Side-chain swaps in a minibinder against an RNA methyltransferase

The target was an RNA methyltransferase from Bacteria candidate phyla, or possibly one domain of it: MEREIVLLAHNIRSLWNVGSLFRTCDAFGVKKLCLTGYTATPPRREISKTALGSEEYVAWEYHRDSLNVINELRNGGYTIVALEQTDDAQTLSQFDAHEKMCLVVGHEVTGVPKEILELCDAKVQIPMKGKKESLNVAVAAGVAMYSLTIT

The starting design was a minibinder of 93 residues: QNEFYFYHDYEQAKAQANPDAPEDEEEEEFEKAADEEMEDPSPEYAEYYRRGHALLEYDENGMPKALPQEKLDELRALLRELAAAVRERRAAQ

The two are predicted to dock like this:
């Protein structure tokens, strides 16, 4: 049975990261990319530089109010999962993926705001084995989307 | 208490009006200043945010609407003033 993954990108600052998220969503067959808050949308030249045309294939929507989108997705049967590097987050490899999931990523520096986290059903992290404590948000989203689609 | 994302909403409104408009070096400075104030807002700049917000209009999803060039120019002038004030404050630290 194929899994349905929606990616919700809240307050992504870098247009290059937005473009990378589009490309990753295309690569893993994400159902929809929700761009929320102050995340910029196509058409933007900087987004196109890293999306490389994938913005034409990926279904996407803009919603300023991420909480409304999350509530609508939950009502549609999606499990809401935040990708966040905190000690209380489940490791991604041990997370039991669901048939319908919304993966939430946030600001490159400040992460996912508390009011969004309070609506999430789970938090997952990618364990770091090296000296760095985090990954670029687009890279982390790609790892998570791959993990959630293969398991 | 930031109700709106000054630089980002301006840039979205600009893109809605003129999707092919070229980037300009001054706007990089606007982005840096606005990002700093958005993450840790200073009350002394609240009037810039109020004046900027009053010029913007939004669709049903909250996307900034395209604006006439006169309003875009006014927003840009406000962003320029904010960026200059932030730079002066930073230099004094």
């Amino acid at each position: 049975m194929e899994r349905e993954i929606v990616l919700l990108a809240h307050n992504i600052r870098s247009l290059w990261n937005v473009g990378s998220l589009f490309r990753t969503c295309d690569a893993f067959g994400v159902k929809k990319l929700c761009l929320t808050g102050y995340t910029a949308t196509p058409p933007r030249r900087e987004i196109s530089k890293t999306a490389l045309g994938s913005e034409e294939y990926v279904a996407w929507e803009y919603h300023r109010d991420s909480l409304n989108v999350i509530n609508e997705l939950r009502n549609g049967g999606y499990t809401i999962v935040a990708l966040e590097q905190t000690d209380d987050a489940q490791t991604l490899s041990q997370f039991d993926a669901h048939e319908k999931m919304c993966l939430v990523v946030g600001h490159e520096v400040t992460g996912v705001p508390k009011e969004i986290l309070e609506l999430c059903d789970a938090k997952v992290q990618i364990p770091m084995k090296g000296k760095k404590e985090s990954l670029n948000v687009a890279v982390a989203a790609g790892v998570a989307m791959y993990s959630l689609t293969i398991t | 208490q930031n109700e709106f994302y000054f630089y980002h909403d301006y840039e979205q409104a600009k893109a809605q009006a003129n999707p092919d408009a070229p980037e300009d070096e001054e706007e990089e400075e606007f982005e840096k200043a606005a990002d700093e104030e958005m993450e840790d807002p200073s009350p002394e700049y609240a009037e810039y945010y109020r004046r900027g917000h009053a010029l913007l209009e939004y669709d049903e999803n909250g996307m900034p609407k395209a604006l006439p060039q006169e309003k875009l120019d006014e927003l840009r002038a406000l962003l320029r003033e904010l960026a200059a004030a932030v730079r002066e404050r930073r230099a004094a630290q």

The site lay mostly on target loops, comprising R13, the stretch from G37 to R44, and R64, with Y62 and H63 on a strand and R45 and E46 in a helix. From the binder's first helix, Y5 and H8 rested against target Y38, D9 and E11 formed salt bridges with target R64 and R44 respectively, and Q12 hydrogen-bonded to target T41 and R44. On the second helix, D35 paired with target R13, while binder loop residues 61 to 63 ran alongside target Y62 and R64.

All structures and effects on binding were computed, not measured, with each verdict resting on a model's rating of the interface. Each mutant was made from, and compared with, the best design so far, called the parent.

The first mutant carried Y5M and was superior by the score, so it became the parent. The tyrosine, on the first helix, had leaned on target Y38 and R64, whereas the flexible methionine found no consistent partner in this model. The contacts did not explain the gain.

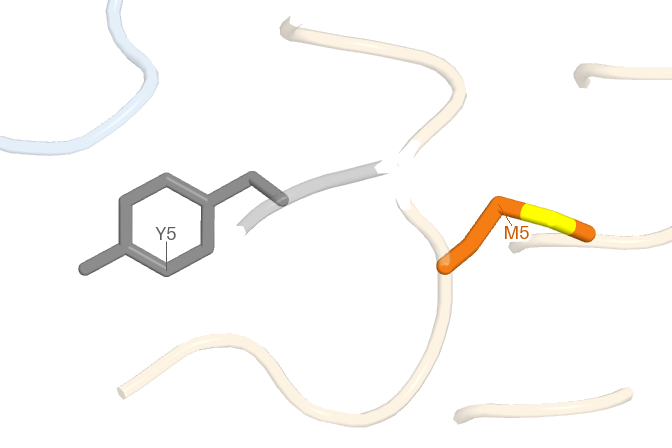
Y5M is shown with the old binder laid onto the new pose, the old side chain gray and the new one orange; target residues, blue in close-ups, are too distant to be drawn here. Only one of the repeated predictions is pictured each time, with dashes for its possible hydrogen bonds; some don't hold up in repeat predictions, and the text doesn't count them.

The swaps Q12E and Y58R were made together, and their predicted effect was strongly negative. Binder Q12 had hydrogen-bonded to target T41, and loop residue Y58 had only grazed target R64. The mutant could not be placed reliably on the target. Glutamate lacks glutamine's hydrogen-bond donor, and an arginine near R64 might be repelled, so either swap could have been responsible.

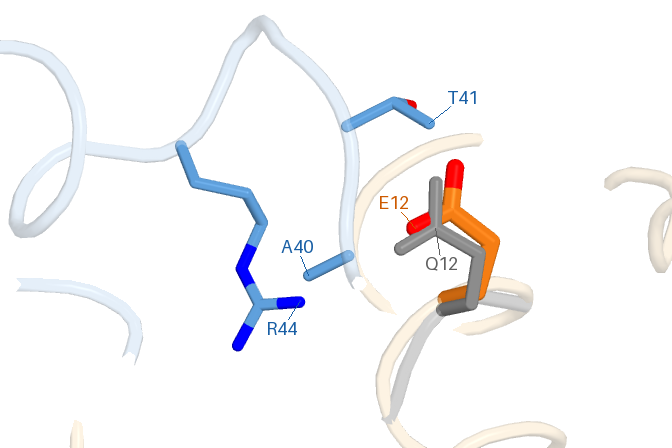
Q12E is laid onto the parent's pose beside target A40, T41 and R44.

Combining H8I with P22Q was predicted to be very harmful. Binder H8 had lain against target Y38, while loop residue P22 had brushed target R45, and with both replaced no dependable binding mode emerged. The loss of a flat ring beside Y38 or of proline's stiffness in the loop may have mattered, but the two could not be separated.

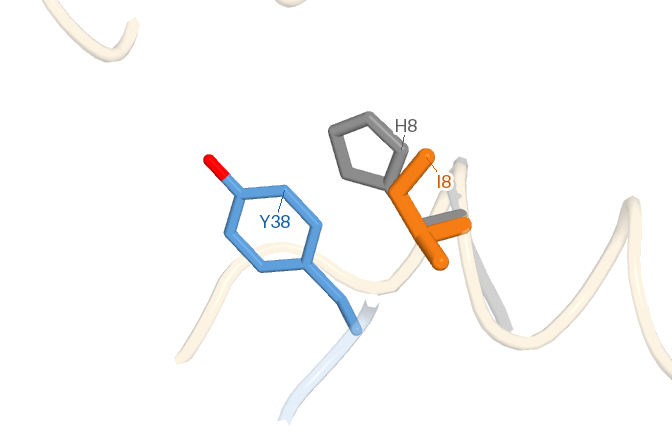
H8I is overlaid on the parent's pose next to target Y38.

The D9P mutant was far inferior by the score. The aspartate had formed a salt bridge with target R64, and the mutant had no convincing placement. Proline both removes the charge and lacks the backbone NH that a helix uses for hydrogen bonding, so the damage may have extended to the first helix itself.

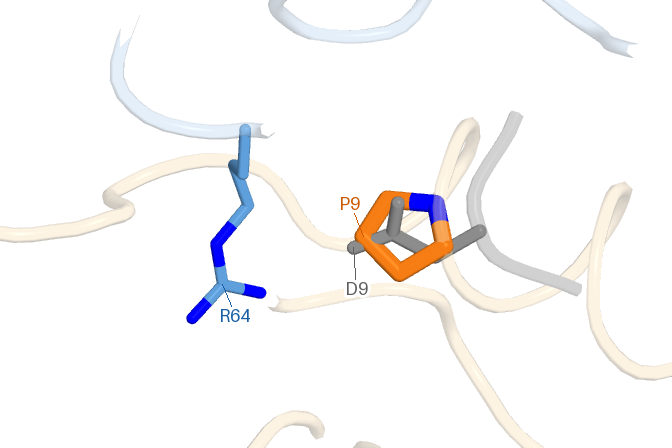
D9P is shown with target R64.

Pairing P22Q with E31R had a large negative predicted effect. In the parent, E31 on the second helix lay against target R13 and made a salt bridge with it, while P22 scarcely reached target R45. The model found no trustworthy arrangement for the mutant. Setting one arginine against another was a plausible cause, although P22Q was never tested alone and could not be cleared.

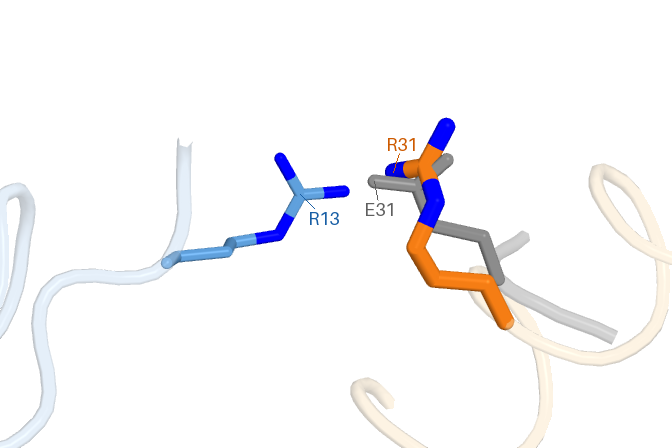
E31R is superimposed on the parent's pose near target R13.

The next mutant joined H8F to M63A, a combination predicted to be helpful, and both swaps passed into the parent. The phenylalanine kept the histidine's contact with target Y38 and also reached target R13. In the loop, alanine retained the methionine's contact with target Y62 but gave up T41. Elsewhere, binder Q12 gained a hydrogen bond to the backbone of target T41, and binder Y58 settled against target R64. A less polar ring may have suited Y38, or a smaller loop residue may have allowed a closer fit; neither swap could be credited alone.

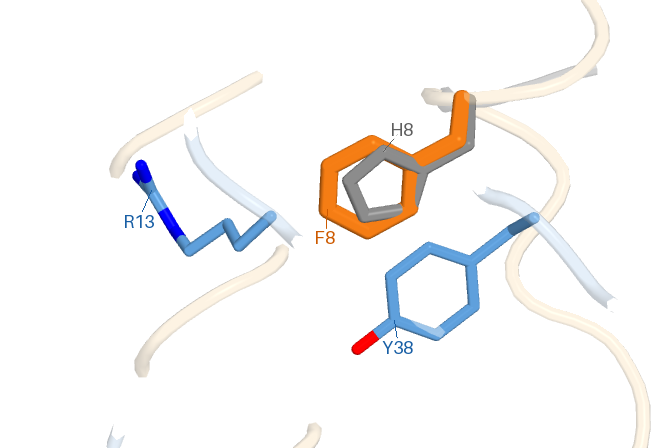
H8F is shown with target R13 and Y38.

For E11M the predicted effect was positive, and the swap was kept. By this stage the glutamate on the first helix only skimmed target R44, and the methionine did the same. Binder M38 lost its contact with target H107, as did binder Y58 with target R64. These changes offered no clear reason for the improvement, though the charge at position 11 was evidently dispensable.

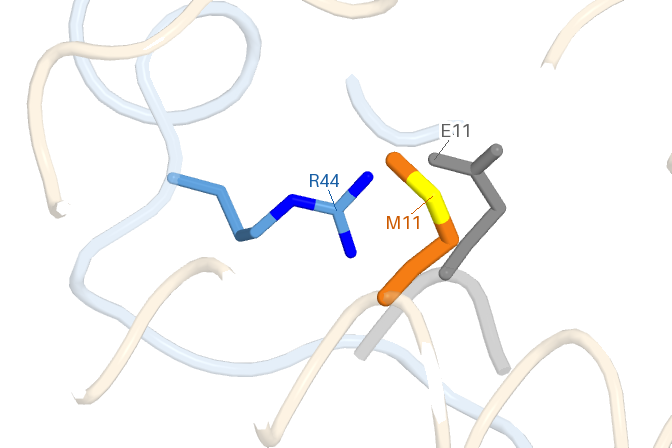
E11M is shown beside target R44.

F8Y, which added a single hydroxyl group, was predicted to be highly harmful. In the parent, the phenylalanine nestled among target Y38, T39 and Y62, but the tyrosine touched only Y38. Binder M5, which had by now come to rest on target Y38 and R64, lost both contacts, while binder N2 picked up one with Y38. The space around the ring probably had little room for a polar tip, which would also need a hydrogen-bond partner if buried.

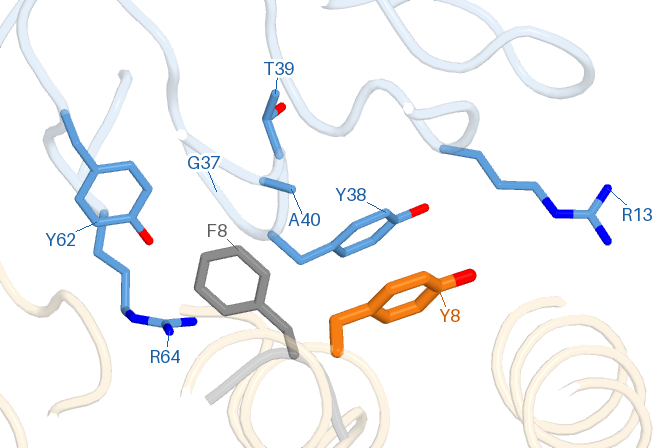
F8Y is shown among target residues including Y38, T39, Y62 and R64.

A mutant bearing F4Q and A15D, both on the first helix, was much inferior by the score. Binder F4 had packed against target Y38, and glutamine made no lasting contact in its place. The aspartate kept the alanine's contact with target R44 and added a salt bridge. Binder M38 regained target H107, but M5 came away from target Y38 and R64, and P19 from target P43. Lost nonpolar packing may have outweighed the new charge pair, though the share of each swap was unknown.

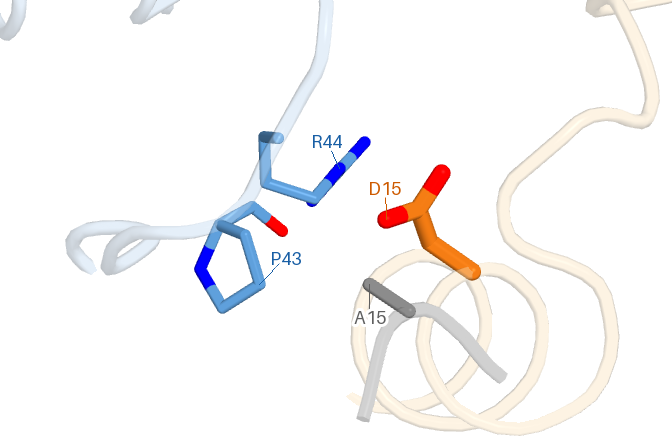
A15D is shown with target P43 and R44.

The loop swap N61Y had a strongly negative predicted effect. The asparagine had sat against target H63, with its backbone hydrogen-bonded to the backbone of target R64, and the mutant could not be positioned with confidence. A backbone bond does not directly involve the side chain, but it depends on the loop's shape. Asparagine readily adopts turn conformations that a bulky tyrosine may have been unable to hold.

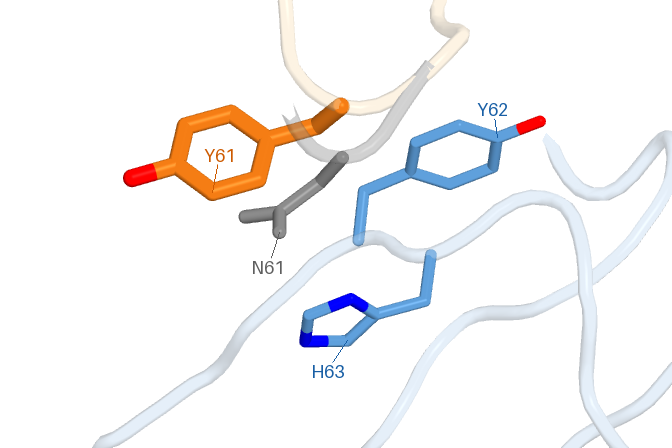
N61Y is shown alongside target Y62 and H63.

Together, Q12A and E23D were predicted to be severely harmful. In this parent, Q12 touched target A40 and hydrogen-bonded to target T41 and R44, while loop residue E23 lay near the similarly charged target E46. No reliable complex was obtained. An alanine side chain cannot make those hydrogen bonds, whereas aspartate preserves the charge at position 23, so Q12A was the likelier cause, although it was not isolated.

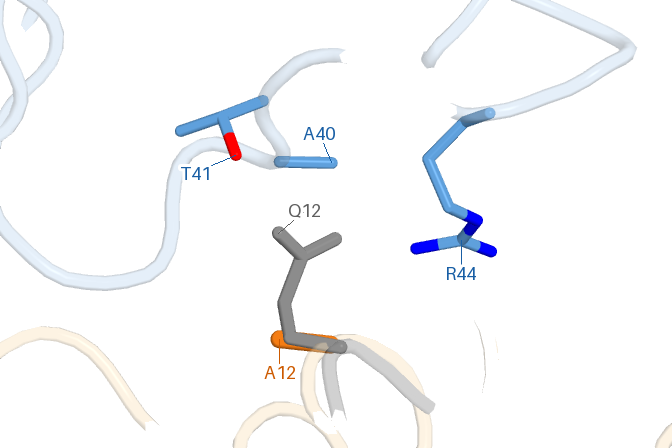
Q12A is laid onto the parent's pose with target A40, T41 and R44.

With A63Q, the design was markedly inferior by the score. The alanine had fitted against target Y62, but the glutamine held no stable contact, and the binder shifted on the target. A long polar side chain seemed poorly suited to a spot where the nonpolar methionine and alanine had both met the aromatic ring.

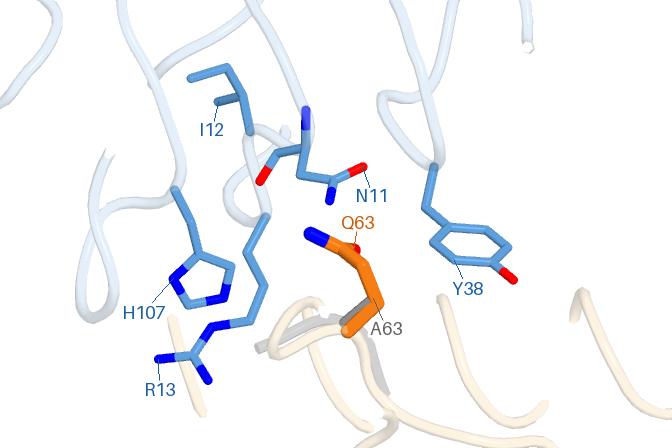
A63Q is shown with the old binder laid onto the new pose, along with target N11, I12, R13, Y38 and H107.

The single swap Q12L was predicted to be very harmful. The parent's contact with target A40 and hydrogen bonds to T41 and R44 gave way to an uncertain placement. Leucine is close to glutamine in size but has no polar group, which suggested that filling the space was not enough.

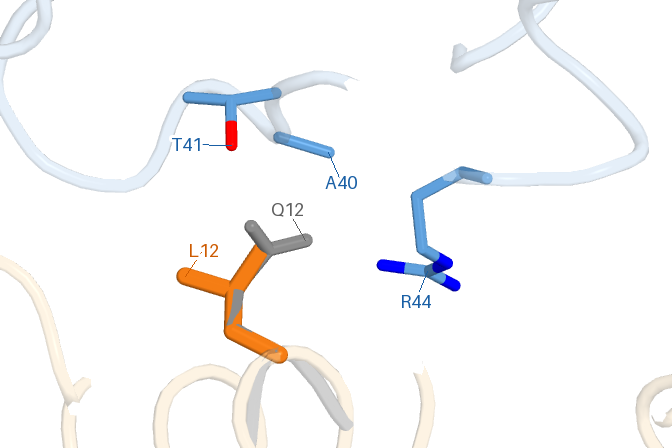
Q12L is overlaid on the parent's pose near target A40, T41 and R44.

At the same position, Q12Y gave a large negative predicted effect. The tyrosine lay against target T41, but it reproduced neither the hydrogen bonds to T41 and R44 nor the contact with A40. Its hydroxyl, at the far end of a rigid ring, was presumably in no position to stand in for the amide.

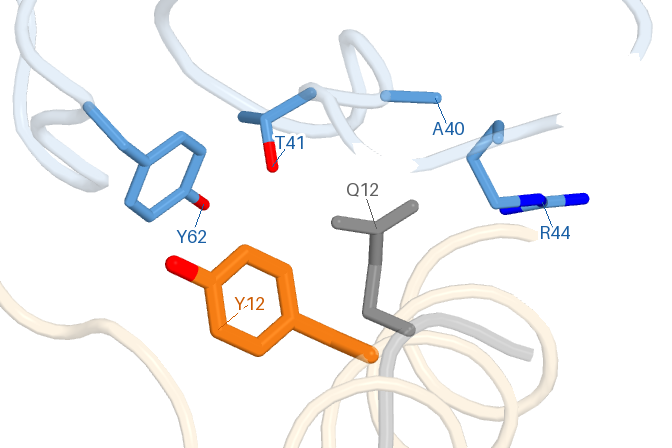
Q12Y is shown with target A40, T41, R44 and Y62.

D35T, on the second helix, was predicted to be harmless but no real improvement, and the parent was retained. The salt bridge to target R13 became a hydrogen bond, and binder E31 lost its packing against the same arginine. A neutral polar partner for R13 appeared to be sufficient at position 35.

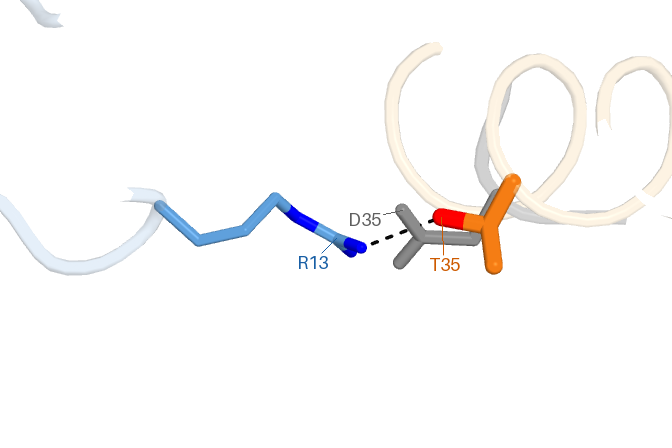
D35T is shown beside target R13.

The Q12F mutant was inferior by a wide margin in the score. Where glutamine had engaged target A40, T41 and R44, phenylalanine left the binder without a credible placement. Its ring is bulky and has no counterpart to the amide, consistent with the idea that this site called for a slender side chain able both to donate and to accept hydrogen bonds.

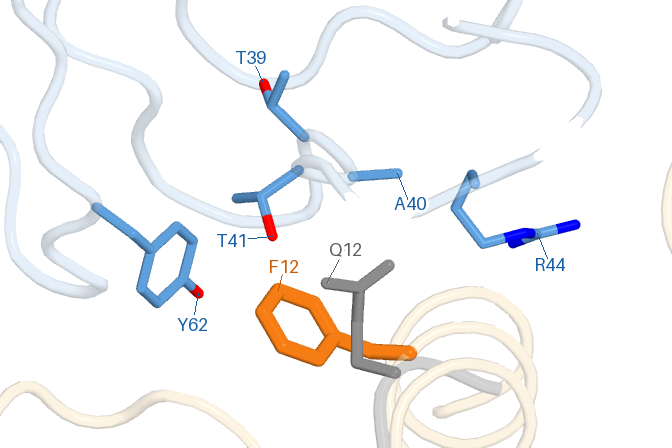
Q12F is shown with target T39, A40, T41, R44 and Y62.

For E31W the predicted effect was negative. The tryptophan still lay on target R13 and also reached target Y38, and binder Y58 regained target R64, but the salt bridge to R13 was gone. The extra contact surface apparently did not repay the loss of the charge pair.

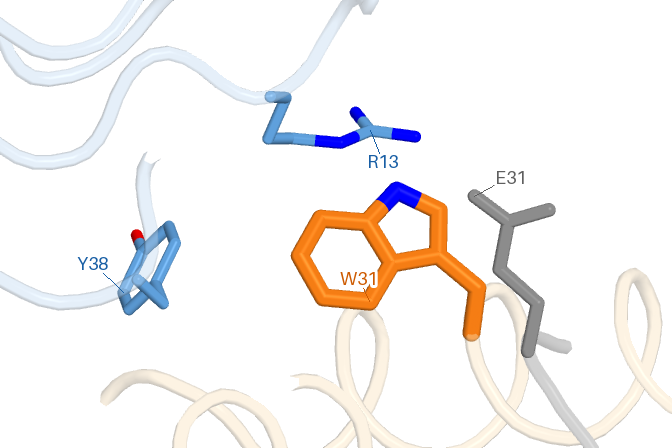
E31W is shown with target R13 and Y38.

Q16W, on the first helix, was predicted to be harmful. The glutamine had made only glancing contact with target T41, P42 and P43, whereas the tryptophan rested against P43. Aromatic rings often pack well on proline, so the contacts gave no evident reason for the decline.

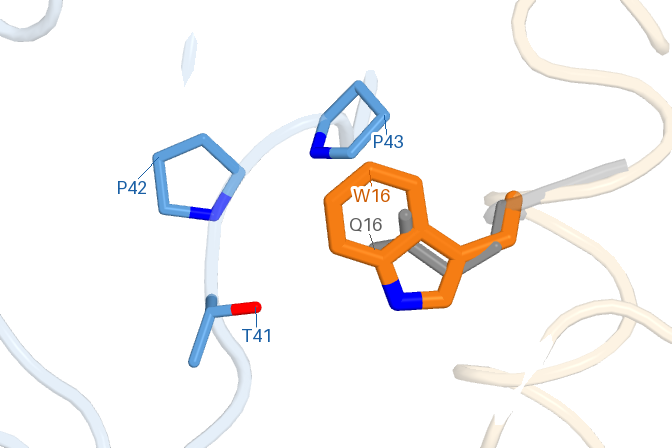
Q16W is shown next to target T41, P42 and P43.

The best design overall carried Y5M, H8F, E11M and M63A. It was far superior to the starting design by the score, and its interface was predicted with confidence.

Its sequence was: QNEFMFYFDYMQAKAQANPDAPEDEEEEEFEKAADEEMEDPSPEYAEYYRRGHALLEYDENGAPKALPQEKLDELRALLRELAAAVRERRAAQ

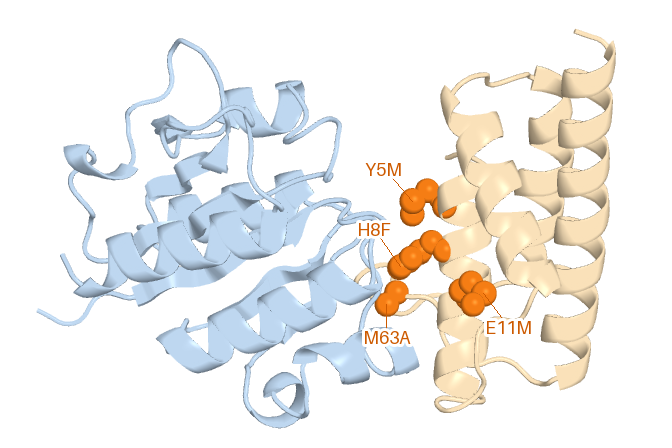
The whole final complex is shown with the target pale blue, the binder pale orange and the side chains that differ from the start as orange spheres.

Taken together, the predictions favored a nonpolar cluster around target Y38, supplied by binder F4, M5, F8 and M38, with phenylalanine much preferred to tyrosine at position 8. They favored glutamine at binder position 12, hydrogen-bonded to target T41 and R44, over every replacement tried. Acidic side chains faced the target's arginines, D9 at R64 and E31 and D35 at R13, although threonine served about as well at position 35 and methionine was preferred to glutamate at position 11. Binder A15 and P19 lay against target R44 and P43, and the compact binder loop residues N61, G62 and A63 provided backbone hydrogen bonds to target R64 and packing against target H63 and Y62.

The predictions disfavored proline at binder position 9, a bulky ring at 61, a long polar side chain at 63 and tryptophan at 16 or 31. On this target, they favored preserving the existing hydrogen bonds and close nonpolar packing over trading them for a larger side chain or an extra salt bridge.